Researcher: A glutamate ringed by side chains of my starting nanobody marks the site on this target, the N-terminal domain-containing protein of the phosphoserine phosphatase RsbU type, from Actinomycetes.

The target sequence is MSELDDLARSYRVGFLRYLARHEESALASGYELGRSAVVEGLSLLELARVHHEVLLEALQRTPAEDLAAVATGASEFLLEVLATYDMAQRGFRPG

The starting nanobody is QVQLVESGGGLVQPGRSLRLSCAASGYSVGNARVAWYRQAPGKQRELVASIAILGTTRYADSVKGRFTISRDNGKNTVYLQMNSLKPEDTAVYYCNVFAPGYWGQGTQVTVSS

In silico complex, binder last:
Amino acid sequence: MSELDDLARSYRVGFLRYLARHEESALASGYELGRSAVVEGLSLLELARVHHEVLLEALQRTPAEDLAAVATGASEFLLEVLATYDMAQRGFRPG
Amino acid sequence: QVQLVESGGGLVQPGRSLRLSCAASGYSVGNARVAWYRQAPGKQRELVASIAILGTTRYADSVKGRFTISRDNGKNTVYLQMNSLKPEDTAVYYCNVFAPGYWGQGTQVTVSS
Repeated sequence: MSELDDLARSYRVGFLRYLARHEESALASGYELGRSAVVEGLSLLELARVHHEVLLEALQRTPAEDLAAVATGASEFLLEVLATYDMAQRGFRPG
Repeated sequence: QVQLVESGGGLVQPGRSLRLSCAASGYSVGNARVAWYRQAPGKQRELVASIAILGTTRYADSVKGRFTISRDNGKNTVYLQMNSLKPEDTAVYYCNVFAPGYWGQGTQVTVSS
């Protein structure tokens, strides 16, 4: 299967798991997914499209009272995935 | 590169408080998921508390209500306020960024009469 299809599947799983349970392991999986994406040279724009699609799905299932919490969790997961791009741009090696 | 230095450990009586500090250099703690882990002799390392990039905190059940993780971006430092300490809290406490990522060397906390 394509690397983009694998990214989308892994992103969806990690994203939805984090929103449901707020577990440390879900964020760690997001970090690892970002490491793999950087190594494989996957487009940031394709990652952003995947994020958008999964976010819309989550929002459709979210009561109005929970929107802020879901938005915060969604951004936290996205930032985990982007962390390795940030580190690479700064000259650090992801750990 | 990324370096983490824990401090604030010591020997205290049960019921007392300690505040641990994790001073970071080489990377901003405001852009990191930072966590405290602890390891007692003969036990596996366990998550104590974590603060995510946007500030969501998580705590182990055994410390909820007693411990508070916080972050001061101006000092590039993360804290663990530990209140109502119990002998069961005796362990080496480690600061971590982006688990399994980067680790400090640890600071010893001993709670004993």

Modeller: That is the target's Glu24, on a mostly helical surface; numbering runs sequentially along each chain. All structures and binding effects here are computed, and none has been tested experimentally.

Researcher: I'm thinking about I53M in the binder's CDR2. Worth it?

Modeller: Probably, yes; a gain in binding is predicted. Ile53 rests against the target's Leu79, and the longer methionine also reaches Glu80. That may outweigh the loss of binder Tyr27's hydrogen bond to Asp86. I53M carries forward.

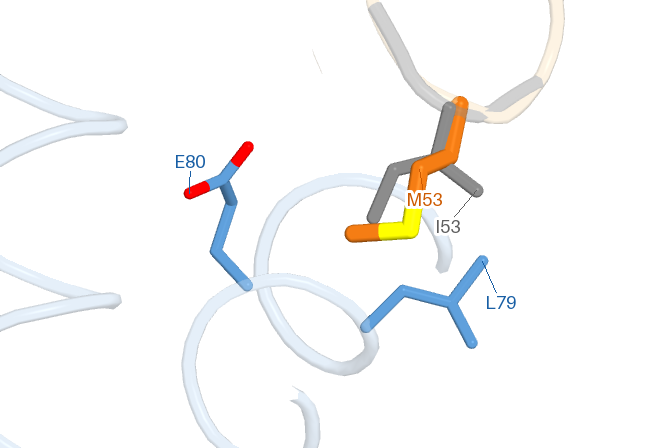
I53M beside target Leu79 and Glu80, with the old side chain gray, the new one orange and target residues blue. Each close-up shows one of several predicted models, with close polar atoms joined by dashes; the text counts only contacts that most of the models share.

Researcher: Does adding A35L in CDR1 and Y102N in CDR3 reduce binding?

Modeller: No, predicted binding increases. Leu35 packs against the target's Glu24, which alanine only grazed, and binder Ala99 gains contact with Tyr31. Asn102 gives up tyrosine's backbone hydrogen bonds to target Arg93 and Gly95. Neither substitution can take sole credit, and both stay.

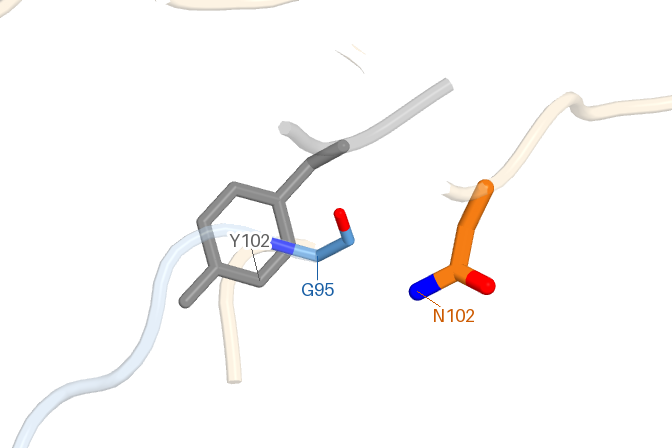
Y102N near target Gly95, with the old binder laid onto the new pose.

Researcher: Is the R33E variant, in CDR1, an upgrade or a downgrade?

Modeller: A large predicted downgrade. Arg33 lies against the target's Leu27 and forms salt bridges with Glu24 and Glu80. Glutamate probably turns that attraction into repulsion, and no reliable pose emerges.

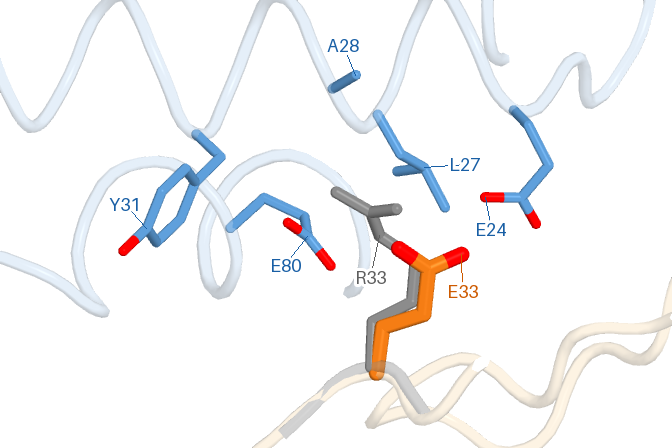
R33E laid onto the earlier pose, near target Glu24, Leu27 and Glu80.

Researcher: Would L54I in CDR2 make a stronger or a weaker candidate?

Modeller: Much weaker, the predictions suggest. Leu54 touches the target's Thr72, Ser75, Glu76 and Leu79, with a backbone hydrogen bond to Glu76. Isoleucine keeps only the Glu76 packing, and the pose shifts. Branching nearer the backbone may fit this helix poorly.

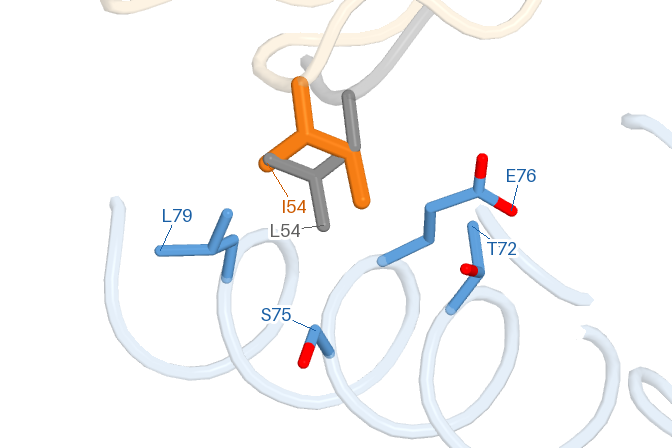
L54I with target Thr72, Ser75, Glu76 and Leu79.

Researcher: How would you describe the impact of F98Y in CDR3?

Modeller: Strongly negative in the model. Phe98 nestles among the target's Tyr31, Glu80, Ala83 and Met87. Tyrosine keeps Tyr31 and meets Ala28 but loses the rest, perhaps because this largely nonpolar patch cannot accommodate its hydroxyl.

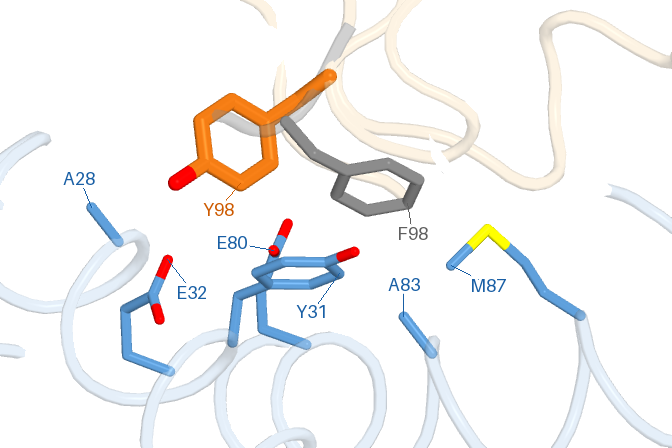
F98Y among target Ala28, Tyr31, Glu80, Ala83 and Met87.

Researcher: What about M53I with N102Y? Worth it?

Modeller: Probably not; binding is predicted to fall sharply. Restored Tyr102 touches the target's Met87 and hydrogen-bonds to Arg93's backbone, and binder Tyr27 regains Asp86. But position 53 and Phe98 both lose the target's Glu80, which may matter more.

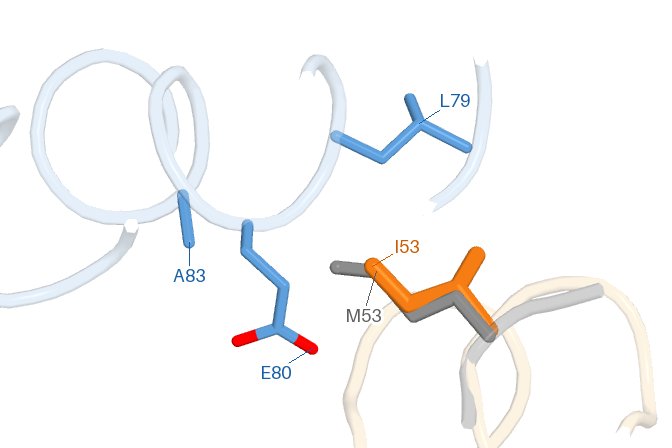
M53I beside target Leu79, Glu80 and Ala83.

Researcher: Does A52L in CDR2, together with F98L, reduce binding?

Modeller: Yes, predicted binding drops. Leu52 adds the target's Leu27 to alanine's Glu76 contact, but Leu98 merely brushes Tyr31, and binder Leu54 loses Thr72 and Glu76. The missing aromatic ring is a plausible cause, though it isn't isolated.

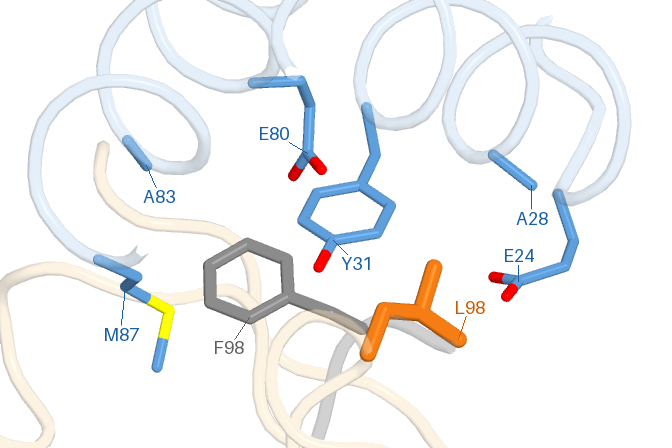
F98L with target Tyr31, Glu80, Ala83 and Met87.

Researcher: Is L35M with F98D an upgrade or a downgrade?

Modeller: A steep downgrade, as modelled, with no dependable pose. Methionine replaces the leucine against the target's Glu24, while aspartate puts a negative charge where Phe98 packed beside Glu80. I suspect the aspartate more.

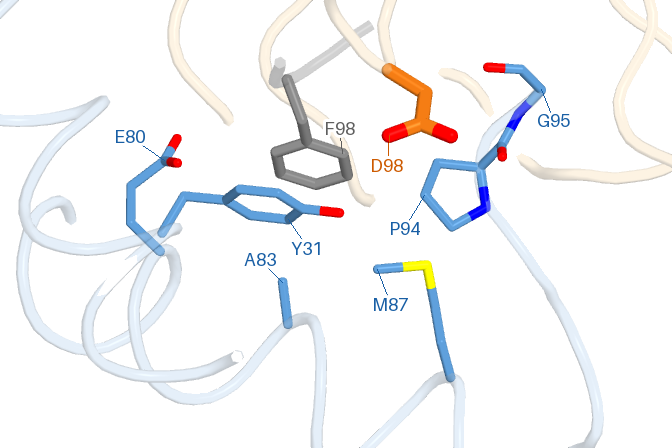
F98D laid onto the earlier pose, near target Tyr31, Glu80, Ala83 and Met87.

Researcher: Would S50A with L54I, both in CDR2, be stronger or weaker?

Modeller: Far weaker, by prediction. Alanine cannot make Ser50's hydrogen bond to the target's Glu24, and Ile54 again touches only Glu76. Since L54I does badly alone, the serine's contribution remains unclear.

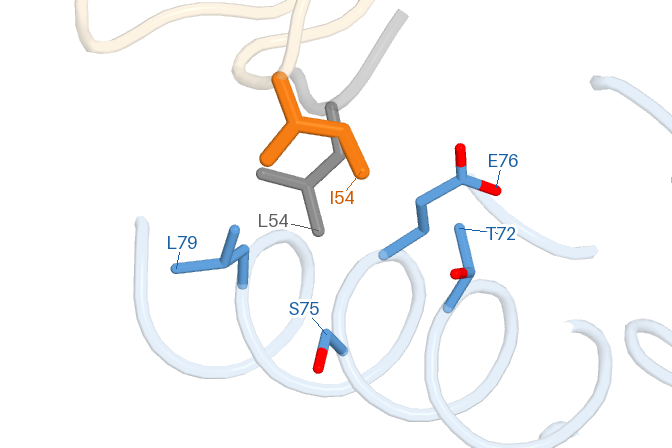
L54I alongside target Thr72, Ser75, Glu76 and Leu79.

Researcher: What is the impact of R33V with L54N?

Modeller: Very negative in the predictions, and no convincing pose forms. Valine cannot form salt bridges with the target's Glu24 and Glu80, and asparagine is shorter and more polar than the leucine against Leu79. Either could be responsible.

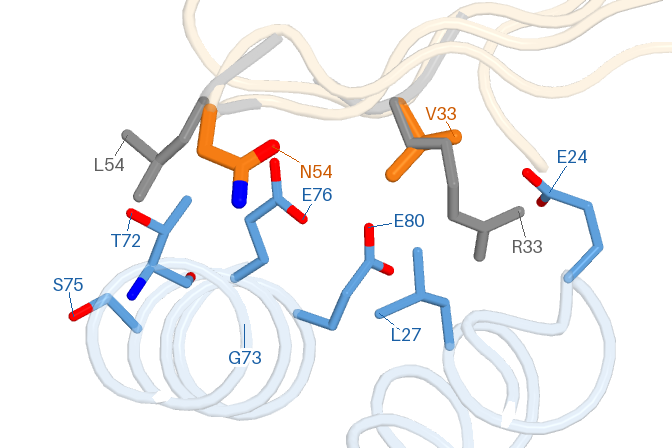
R33V and L54N laid onto the earlier pose, near target Glu24, Glu76 and Glu80.

Researcher: I'm considering R58L in CDR2. Worth it?

Modeller: Probably not; a large loss of binding is predicted. Arg58 hydrogen-bonds to the backbone of the target's His22 and lies against His22 and Glu24. Leucine leaves the pose uncertain, suggesting this acidic edge suits a long, positive hydrogen-bond donor.

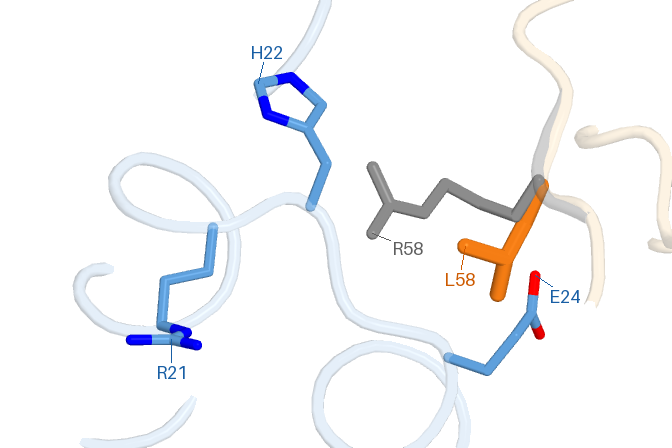
R58L laid onto the earlier pose, near target Arg21, His22 and Glu24.

Researcher: Does A52L with T56R, both in CDR2, reduce binding?

Modeller: No, it raises predicted binding. Leu52 again reaches the target's Leu27, and Arg56 trades threonine's hydrogen bonds to Glu76 for packing and a salt bridge. Together these seem to offset binder Leu54 losing Thr72 and its backbone bond to Glu76. Both join the best design so far.

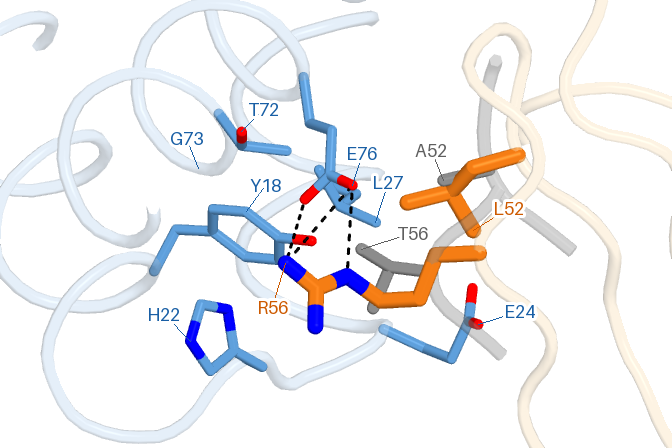
T56R and A52L with target Glu24, Leu27 and Glu76.

Researcher: Is R56D with A99S in CDR3 an upgrade or a downgrade?

Modeller: A predicted downgrade. Ser99 keeps the target's Tyr31 and adds a hydrogen bond to Glu32, but Asp56 puts a negative charge beside Glu76. Binder Arg58 also switches its salt bridge from Glu24 to Glu76. Repulsion plausibly outweighs the new bond.

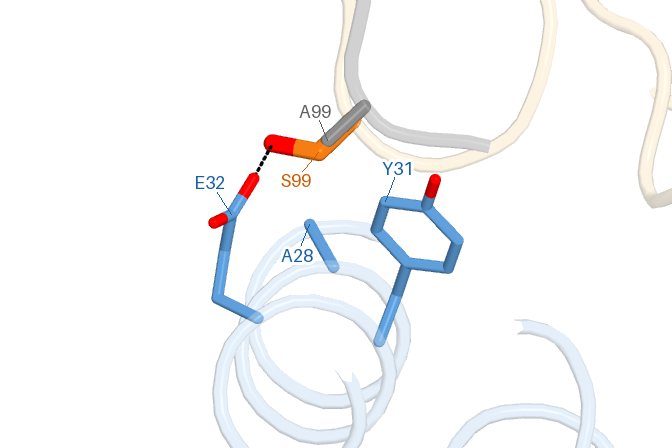
A99S beside target Ala28, Tyr31 and Glu32.

Researcher: Would the L35F variant be stronger or weaker?

Modeller: Much weaker, computationally. Leucine by now only skims the target's Glu24, as does phenylalanine, so direct contacts don't explain it. Binder Leu47 loses Glu24 and Phe98 loses Glu80, hinting that the ring disturbs its neighbours.

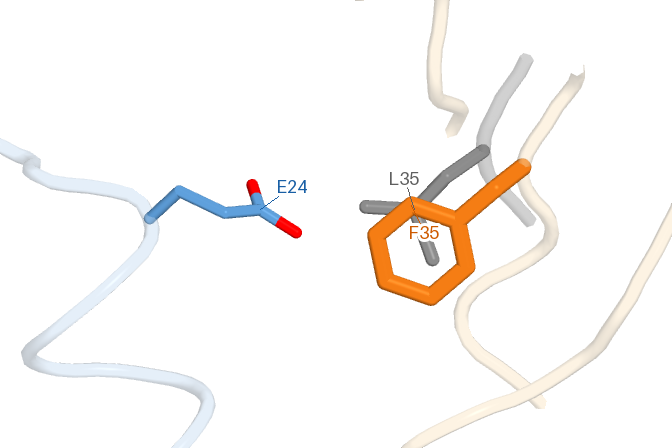
L35F near target Glu24.

Researcher: How would you describe the impact of S50G with L54M?

Modeller: Strongly negative, the model suggests. Met54 keeps leucine's contacts with the target's Ser75, Glu76 and Leu79, whereas Gly50 loses the hydrogen bond to Glu24. That points toward the serine without clearing the methionine.

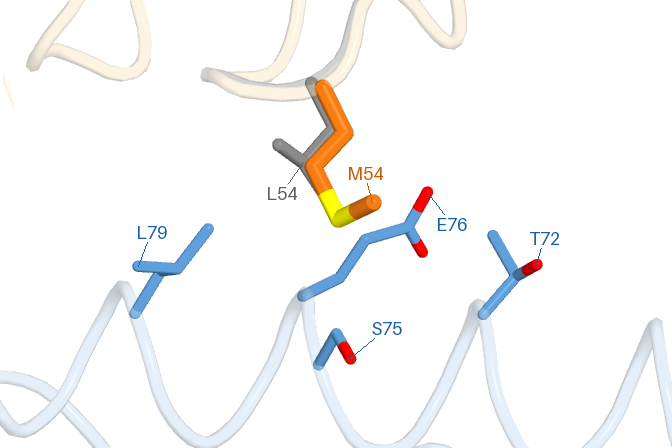
L54M with target Thr72, Ser75, Glu76 and Leu79.

Researcher: I'm thinking about L54E with F98W. Worth it?

Modeller: Probably not; predicted binding falls steeply, with no trustworthy pose. Glu54 would put a negative charge by the target's Glu76, and tryptophan may be too bulky for phenylalanine's place between Tyr31 and Met87. Their effects can't be separated.

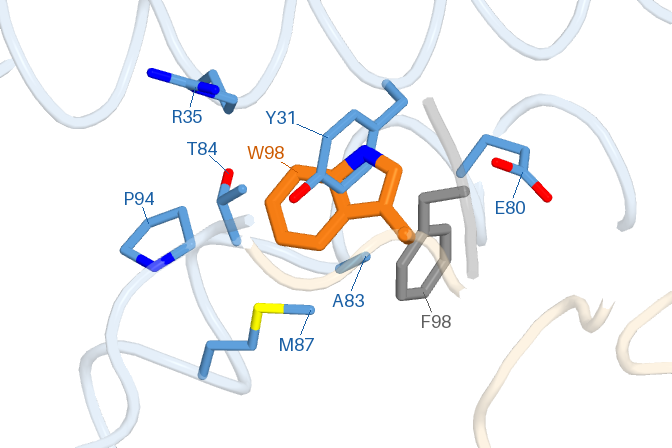
F98W laid onto the earlier pose, near target Tyr31, Glu80, Ala83 and Met87.

Researcher: Which design is best overall?

Modeller: The one carrying A35L, A52L, I53M, T56R and Y102N, which has a confidently modelled interface and is predicted to bind far better than the start.

Its sequence is QVQLVESGGGLVQPGRSLRLSCAASGYSVGNARVLWYRQAPGKQRELVASILMLGRTRYADSVKGRFTISRDNGKNTVYLQMNSLKPEDTAVYYCNVFAPGNWGQGTQVTVSS

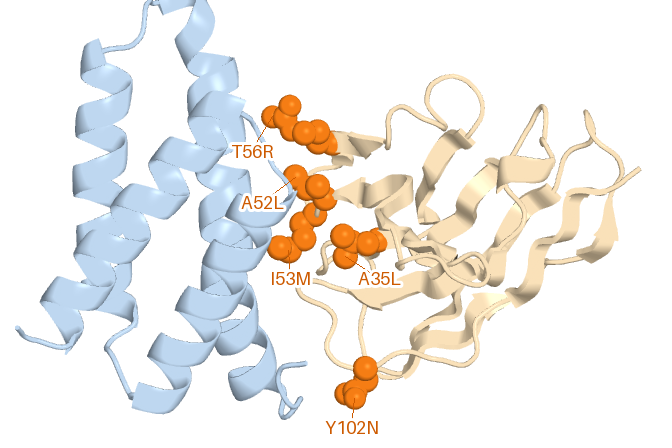
The final complex, target pale blue and binder pale orange, with side chains changed from the start as orange spheres.

Researcher: So what does this target want from a binder?

Modeller: The predictions favor positive charge facing its glutamates: binder Arg33 between Glu24 and Glu80, Arg58 by His22 and Glu24, and Arg56 at Glu76. Ser50's hydrogen bond to Glu24 also looks worth keeping, though Ser50 and Arg56 never change alone.

They also favor well-fitted nonpolar side chains on the binder: Phe98 against Tyr31, Ala83 and Met87, Met53 and Leu54 over Leu79, and probably Leu52 toward Leu27. Avoid acidic residues facing the glutamates, isoleucine at 54, phenylalanine at 35 and even tyrosine at 98. Extra hydrogen bonds toward the target's Asp86 or Arg93 do not appear to compensate for disturbing this core.